# A nanobody against a HicB-like antitoxin domain

## The target surface

The nanobody covers a surface that runs from an acidic stretch of β-sheet, across a hydrophobic strand and a short loop, to one side of a helix. The target is the HicB-like antitoxin of toxin-antitoxin system domain-containing protein from Megalodesulfovibrio gigas, or possibly one domain of it.

Target sequence: MELTIEFDREDDGRWIAEVPELPGVLVYGVTREEAEDRATALAFRVLAEQIEGGAIHSRQTKTVCFA

Starting nanobody (VHH): QVQLVESGGGLVQAGDSLRLSCAASGRTLKRYPDGWFRQALGKEREFVAVIFSSNGLTYYTDSVKGRFTISRDNAKNTVYLQMNSLKPEDTAVYYCARFVPGYGYNYYSSDEYDYWGQGTQVTVSS

Modelled complex:
């Protein structure tokens, strides 16, 4: 499974990280690294919910790559 | 602070079309999903549609798929809801809302949206 983290910055300096393959994974961080970590953590929570709900099988997430 | 103002509601017949507009003003954000919710009399507010600013992807509740289209005009800072083949069960107050980056990811939940318009009434008679 390949996911993308896109970064942006609000005018007030906050960092944005978004995973467009997982709609709704959109977070702020004080630093780029914090935004990245928060987006990554939220992405895993979304995948966990999809597995529990039966939308995907756990084998589809044996390898997760962020580009 | 972001201000959202809906327009375009009205009274129409079943089978008609309407186009709702949601003009955004105030603070400019780089990334934000915008959505439409609706609330019929005596019911909970329910998700209708969302559009993501970064990639333009759209999602709809099942009951409106194929009939409603959400779109965005970035130059006008305006989100639209084109409603075709309207049915009496589409009668509701329609709200636009803006999802701001945070810890939530449930774009279909009204609790995840920070900014709301005042609503515009859509009434579809049979």
């Amino acid at each position: 499974m390949e996911l993308t983290i896109e970064f942006d910055r609000e005018d007030d300096g906050r960092w944005i990280a978004e995973v467009p393959e997982l709609p709704g994974v959109l977070v702020y961080g004080v630093t780029r690294e914090e935004a990245e970590d928060r987006a990554t953590a939220l992405a895993f929570r979304v995948l966990a919910e999809q597995i529990e709900g039966g939308a995907i099988h756990s084998r589809q997430t044996k390898t997760v790559c962020f580009a | 602070q972001v201000q959202l103002v809906e327009s375009g509601g009205g009274l129409v017949q079943a089978g008609d079309s309407l186009r709702l507009s949601c003009a955004a003003s105030g603070r400019t954000l780089k990334r934000y999903p915008d959505g439409w919710f609706r609330q019929a009399l005596g019911k909970e507010r329910e998700f209708v549609a969302v559009i993501f600013s970064s990639n333009g992807l759209t999602y709809y509740t099942d009951s409106v798929k194929g009939r409603f289209t959400i779109s965005r005009d970035n130059a006008k800072n305006t989100v639209y809801l084109q409603m075709n083949s309207l049915k009496p069960e589409d009668t509701a107050v329609y709200y636009c809302a803006r999802f701001v980056p945070g810890y939530g990811y449930n774009y279909y939940s009204s609790d995840e949206y920070d900014y709301w318009g005042q609503g515009t009434q859509v009434t579809v008679s049979s």

All structures and binding outcomes here come from computation, not measurement. Residues are numbered sequentially along each chain, not by an antibody scheme.

CDR1 faces the target's acidic E6, D8, E10, D11, D12 and E18. CDR2 meets the target's E18 and its P23–G24 loop. CDR3 crosses the target's L26–Y28 strand and reaches the helix bearing R38, L42, V46 and E49. Each step changes the current lead, initially the starting nanobody, and is compared with it.

## CDR2 and CDR3 between sheet and helix

Step 1 is S54Y/G104E. In CDR2, S54 hydrogen-bonds to the target's E18, while G104 in CDR3 only grazes the target's G24 and L42. The pair ranks lower and is dropped. The variant has no reliable pose, so its contacts cannot be read. Crowding or extra negative charge near an acidic target could be responsible.

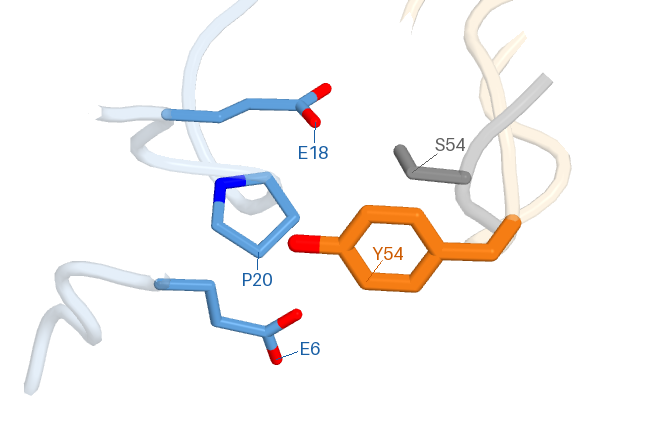
S54Y beside the target's E6, E18 and P20, with the old side chain in gray, the new one in orange and target residues in blue. In every panel, a dashed line is a polar contact in that particular model; the text follows the consensus of the predictions, so the two can differ.

Step 2 is Y103D, in CDR3, where the tyrosine lies against the target's R38 and hydrogen-bonds to it. Predicted binding is improved, and the variant becomes the current lead. D103 gives up the R38 contacts and just brushes the target's L42, so direct contacts do not explain the gain. A negative charge may suit the target's nearby R38 and R45, although no salt bridge appears.

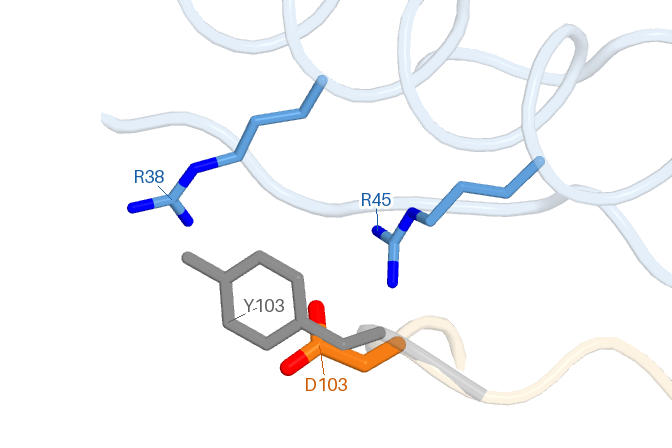
Y103D with the target's R38 and R45.

Step 3 is L57N/F99K. L57 in CDR2 has no consistent contact with the target, and F99 in CDR3 lightly touches the target's G24. The calculation strongly favors the pair, and both changes join Y103D in the lead. Neither new side chain holds a steady contact. Added positive charge near an acidic target, or a different loop shape, might help, but the gain cannot be assigned to either change.

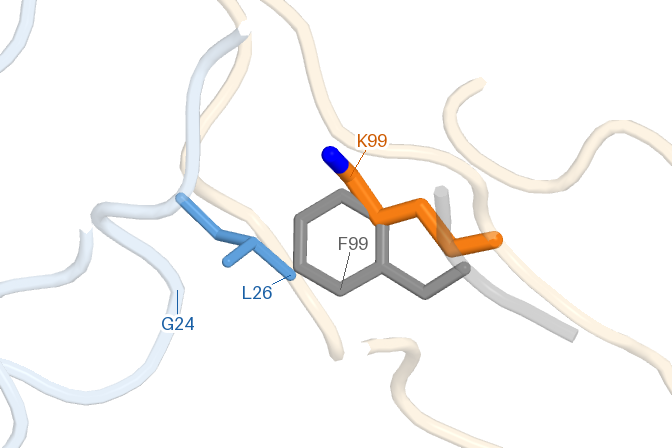
F99K with the target's G24 and L26.

## The acidic turn and the hydrophobic strand

Step 4 is K30L/G104Q. K30 in CDR1 rests on the target's D8 and E10, makes a backbone hydrogen bond to E10 and forms a salt bridge with D11. G104 is at the fringe of the target's G24 and L42. Predicted binding is sharply reduced, so the lead is unchanged. L30 keeps the packing and backbone bond and adds the target's I16, but cannot pair with D11, which the binder's R27 picks up. The binder's R31 stops packing on the target's D8, and Q104 only skims G24. Both the lost charge and the added bulk at 104 are plausible costs.

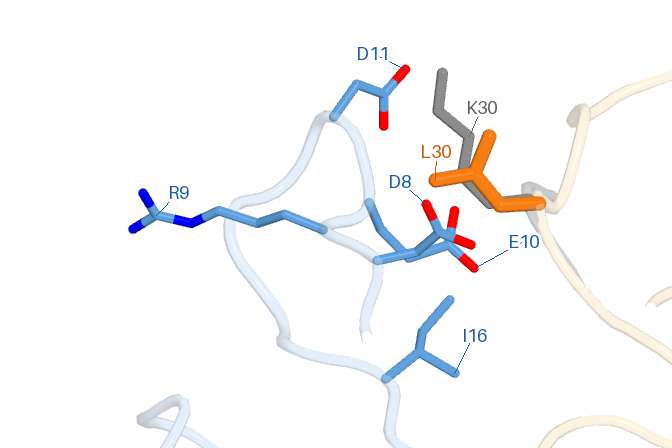
K30L with the target's D8, R9, E10, D11 and I16.

Step 5 is P101G/G102S, in CDR3. P101 sits on the target's L26, V27 and Y28, and G102 makes a backbone-to-backbone hydrogen bond with L26. This variant ranks far lower and is set aside. No dependable pose emerges. Replacing proline with glycine removes a hydrophobic ring and frees the backbone, which could loosen the loop, though this step does not separate the changes.

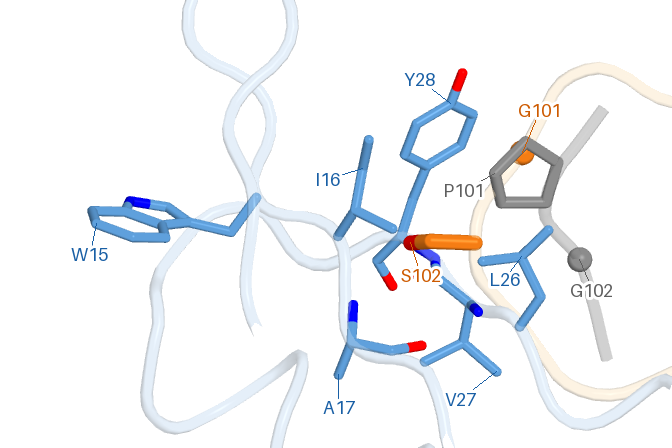
P101G/G102S laid onto the earlier design's pose, with the target's W15, I16, A17, L26, V27 and Y28.

Step 6, P101Y/Y107F, replaces the same proline along with Y107, a CDR3 residue resting on the target's P23. The pair is strongly disfavored by the calculation and is not kept. The pose shifts, leaving Y101 without a stable contact, while F107 covers the target's P23 and G24. The binder's K30 trades its salt bridge from the target's D11 to D8, and the binder's F52 comes off P23. Tyrosine may be too large for the proline's site.

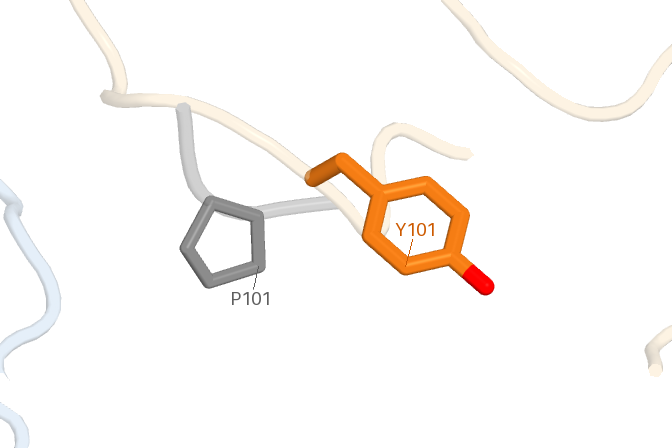
P101Y with the old binder laid onto the new pose and no target residue close enough to draw.

Step 7 is G104Y alone, at the glycine that grazes the target's G24 and L42. It ranks lower, and glycine stays. Y104 makes only the same faint contacts, which leave the drop unexplained. Glutamate and glutamine here were also in lower-ranked variants, so the loop may need glycine's small size or backbone freedom.

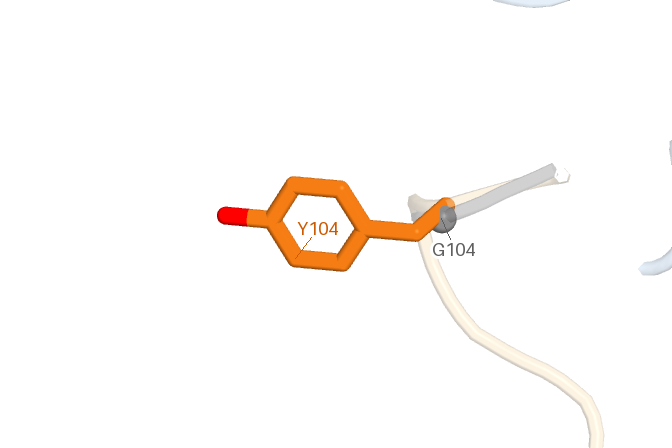
G104Y, with no target residue near enough to be drawn.

Step 8 is P33I/N106S. In the current lead, P33 in CDR1 is only in slight contact with the target's L26, and N106 in CDR3 has no lasting contact. Predicted binding is greatly improved, and both changes are carried forward. I33 packs against the target's L26, the binder's P101 now also reaches the target's I16, and S106 remains without a steady contact. Fuller coverage of this hydrophobic patch is a likely reason, although a contribution from N106S cannot be excluded.

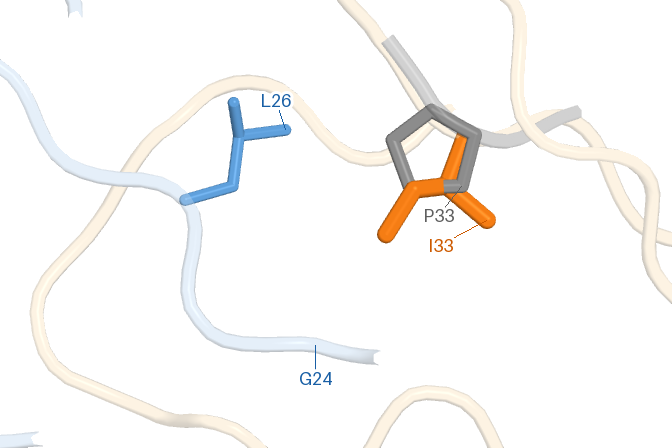
P33I with the target's G24 and L26.

Step 9 is P101Y by itself, with the proline now nestled against the target's I16, L26, V27 and Y28. The calculation strongly disfavors it, and proline is retained. Y101 keeps only Y28, and new packing between the binder's R31 and the target's E18 does not compensate. Taken with the glycine variant, this suggests that the site needs proline's compact, rigid ring.

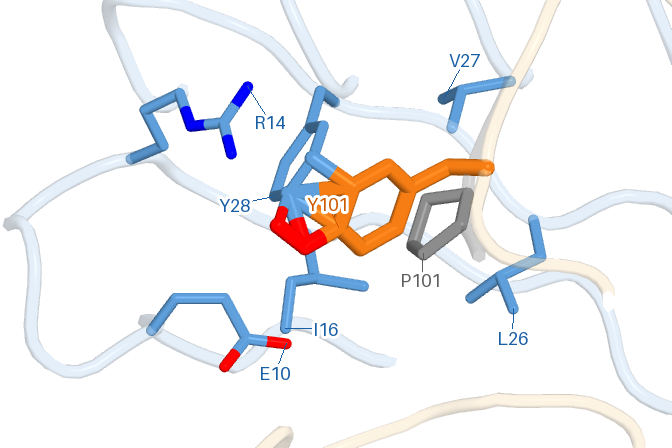
P101Y with the target's E10, R14, I16, L26, V27 and Y28.

## The helix face and its neighboring loop

Step 10 is L29I/Y105H. L29 in CDR1 leans on the target's E10. Y105 in CDR3 lies across the target's G24, L42, V46 and E49 and hydrogen-bonds to E49. Predicted binding is essentially unchanged, so the lead stands. I29 skims the target's E10 and Y28, while H105 keeps the hydrogen bond and packs on G24, L42 and V46. A smaller aromatic ring seems able to do much the same job.

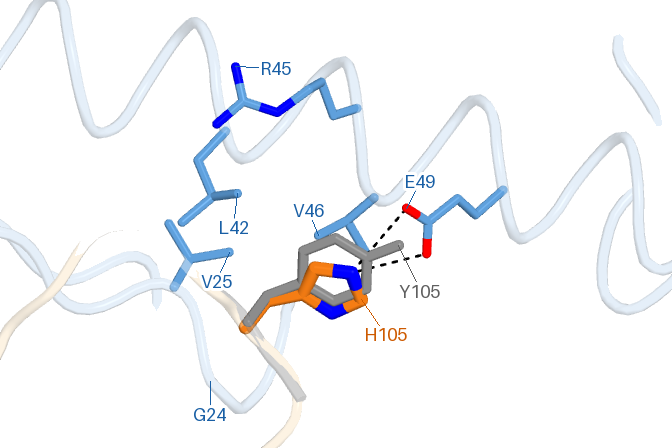
Y105H with the target's G24, V25, L42, R45, V46 and E49.

Step 11 is G104L/Y107T, changing the glycine near the target's G24 and L42 and the tyrosine on the target's P23. The variant ranks much lower and is discarded. L104 hardly meets G24, T107 only brushes P23 and G24, and the binder's F52 loses its packing on G24. Threonine is probably too short to cover this loop, and losing the glycine may add to the cost.

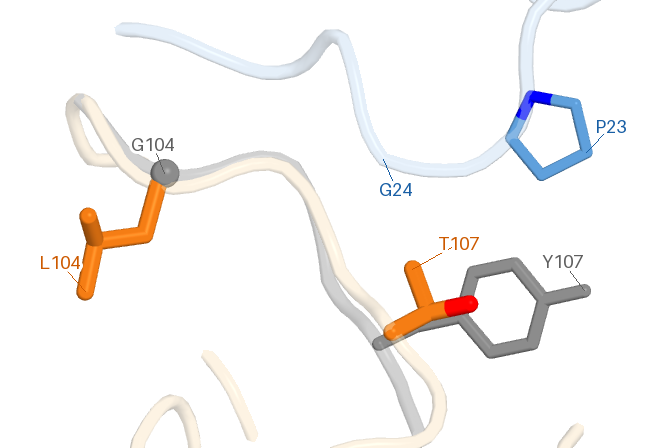
G104L/Y107T with the target's P23 and G24.

Step 12 is Y105W, again at the tyrosine that spans the target's G24, L42, V46 and E49. It ranks about level with the current lead and is not adopted. W105 packs against the same residues but makes no hydrogen bond to E49. That bond therefore looks dispensable when a large ring covers the patch.

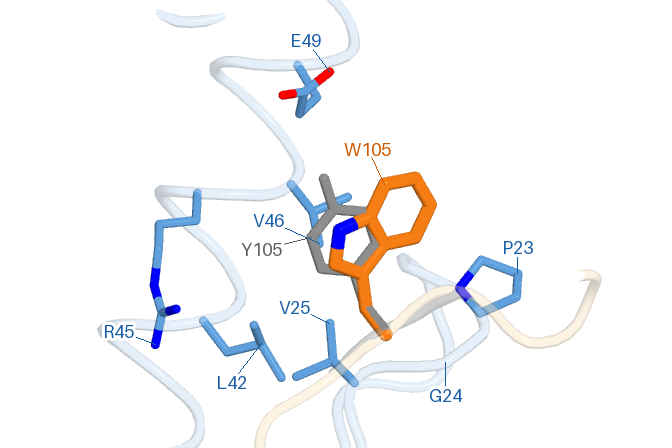
Y105W with the target's P23, G24, V25, L42, R45, V46 and E49.

Step 13 pairs another replacement of that tyrosine with a CDR1 change, R31N/Y105L. R31 forms salt bridges with the target's E6, D8 and E18 and packs on D8, I16 and L26. Predicted binding is heavily reduced, and neither change is kept. N31 retains I16 and L26 and hydrogen-bonds to E18, but the salt bridges are gone. L105 packs on the target's L42, R45, V46 and E49, losing G24 and the hydrogen bond. Elsewhere, the binder's K99 bonds to the target's G24 backbone and P101 leaves the target's I16. The lost charge pairing is the likelier cause, though leucine at 105 is not tested alone.

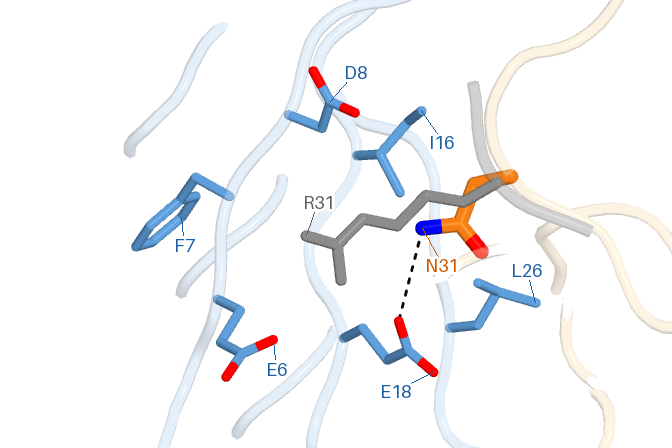
R31N with the target's E6, F7, D8, I16, E18 and L26.

## CDR1 along the acidic patch

Step 14 is R27I/T28G. R27 packs and forms a salt bridge with the target's D12, but is also close to the target's positively charged R14. T28 lightly touches the target's E10 and D11. The calculation shows no real preference, and the lead remains. I27 has no persistent contact, and G28 touches as lightly as the threonine. Losing the attraction to D12 may be offset by losing the repulsion from R14.

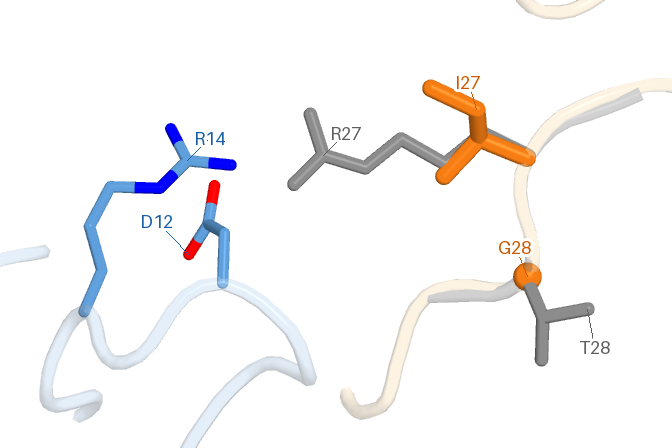
R27I/T28G with the target's D12 and R14.

Step 15 is K30R/G102S. K30 packs and makes a backbone hydrogen bond with the target's E10 and pairs with D11, while G102 bonds to the target's L26 backbone. Predicted binding is about the same, so the pair is not taken up. R30 keeps the E10 contacts and forms its salt bridge with the target's D8 instead. S102 preserves the backbone bond, and the binder's V100 gains packing on the target's Y28. Either basic residue appears to suit position 30, and the tolerance of serine points to P101G as the main problem in step 5.

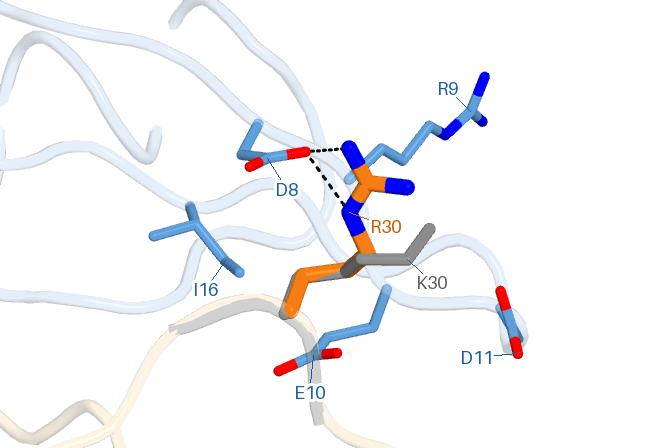
K30R with the target's D8, R9, E10, D11 and I16.

Step 16 is R27D/R31Y, replacing the arginine paired with the target's D12 and the one paired with E6, D8 and E18. The variant ranks far below the current lead and is dropped. D27 makes no steady contact. Y31 packs on the target's D8, E10 and I16 and hydrogen-bonds to D8 and, through its backbone, to E10. The binder's K30 switches from the target's D11 to D8. Since R27 was replaceable in step 14, losing R31 probably matters more, although an acid at 27 may also be repelled by this patch.

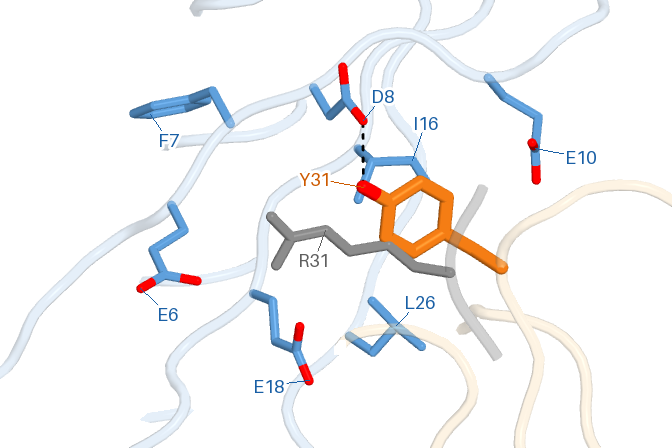
R31Y with the target's E6, F7, D8, E10, I16, E18 and L26.

## The resulting complex

The best design is the lead from step 8, carrying P33I/L57N/F99K/Y103D/N106S. It ranks far higher than the starting nanobody, and its interface is predicted with confidence.

Final sequence: QVQLVESGGGLVQAGDSLRLSCAASGRTLKRYIDGWFRQALGKEREFVAVIFSSNGNTYYTDSVKGRFTISRDNAKNTVYLQMNSLKPEDTAVYYCARKVPGDGYSYYSSDEYDYWGQGTQVTVSS

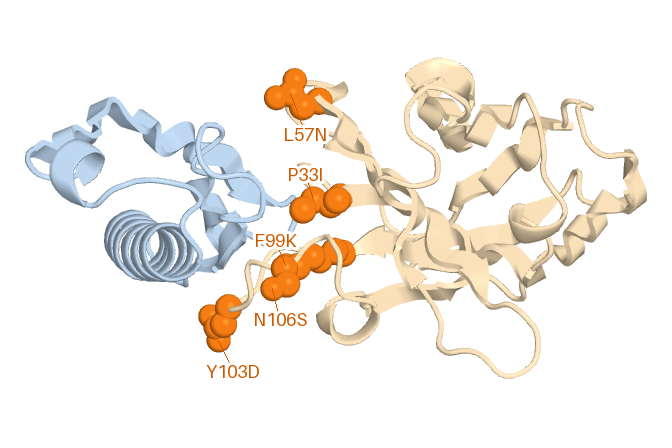
The whole final complex, with the target in pale blue, the binder in pale orange and the side chains that differ from the start as orange spheres.

## What this target wants from a binder

On the acidic sheet, the predictions favor positive charge: arginine at binder position 31, reaching the target's E6, D8 and E18, and lysine or arginine at 30. Variants that make either position neutral rank far lower, though each carries a second change. The salt bridge from the binder's R27 appears optional.

On the hydrophobic strand, they favor proline at binder position 101 and a backbone hydrogen bond from 102 to the target's L26. Isoleucine at 33, introduced with N106S, adds packing on L26. Tyrosine, histidine or tryptophan at binder position 105 can cover the target's helix face, and the aromatic F52, Y59 and Y107 cover its P23–G24 loop.

At the margins, the predictions favor aspartate over tyrosine at binder position 103, and L57N/F99K as a pair, for reasons the contacts do not reveal. They argue against replacing the binder's P101, adding bulk at G104, or stripping positive charge from positions 30 and 31. Tyrosine at 54 and threonine at 107 also warrant caution, although each appears only alongside a change at 104.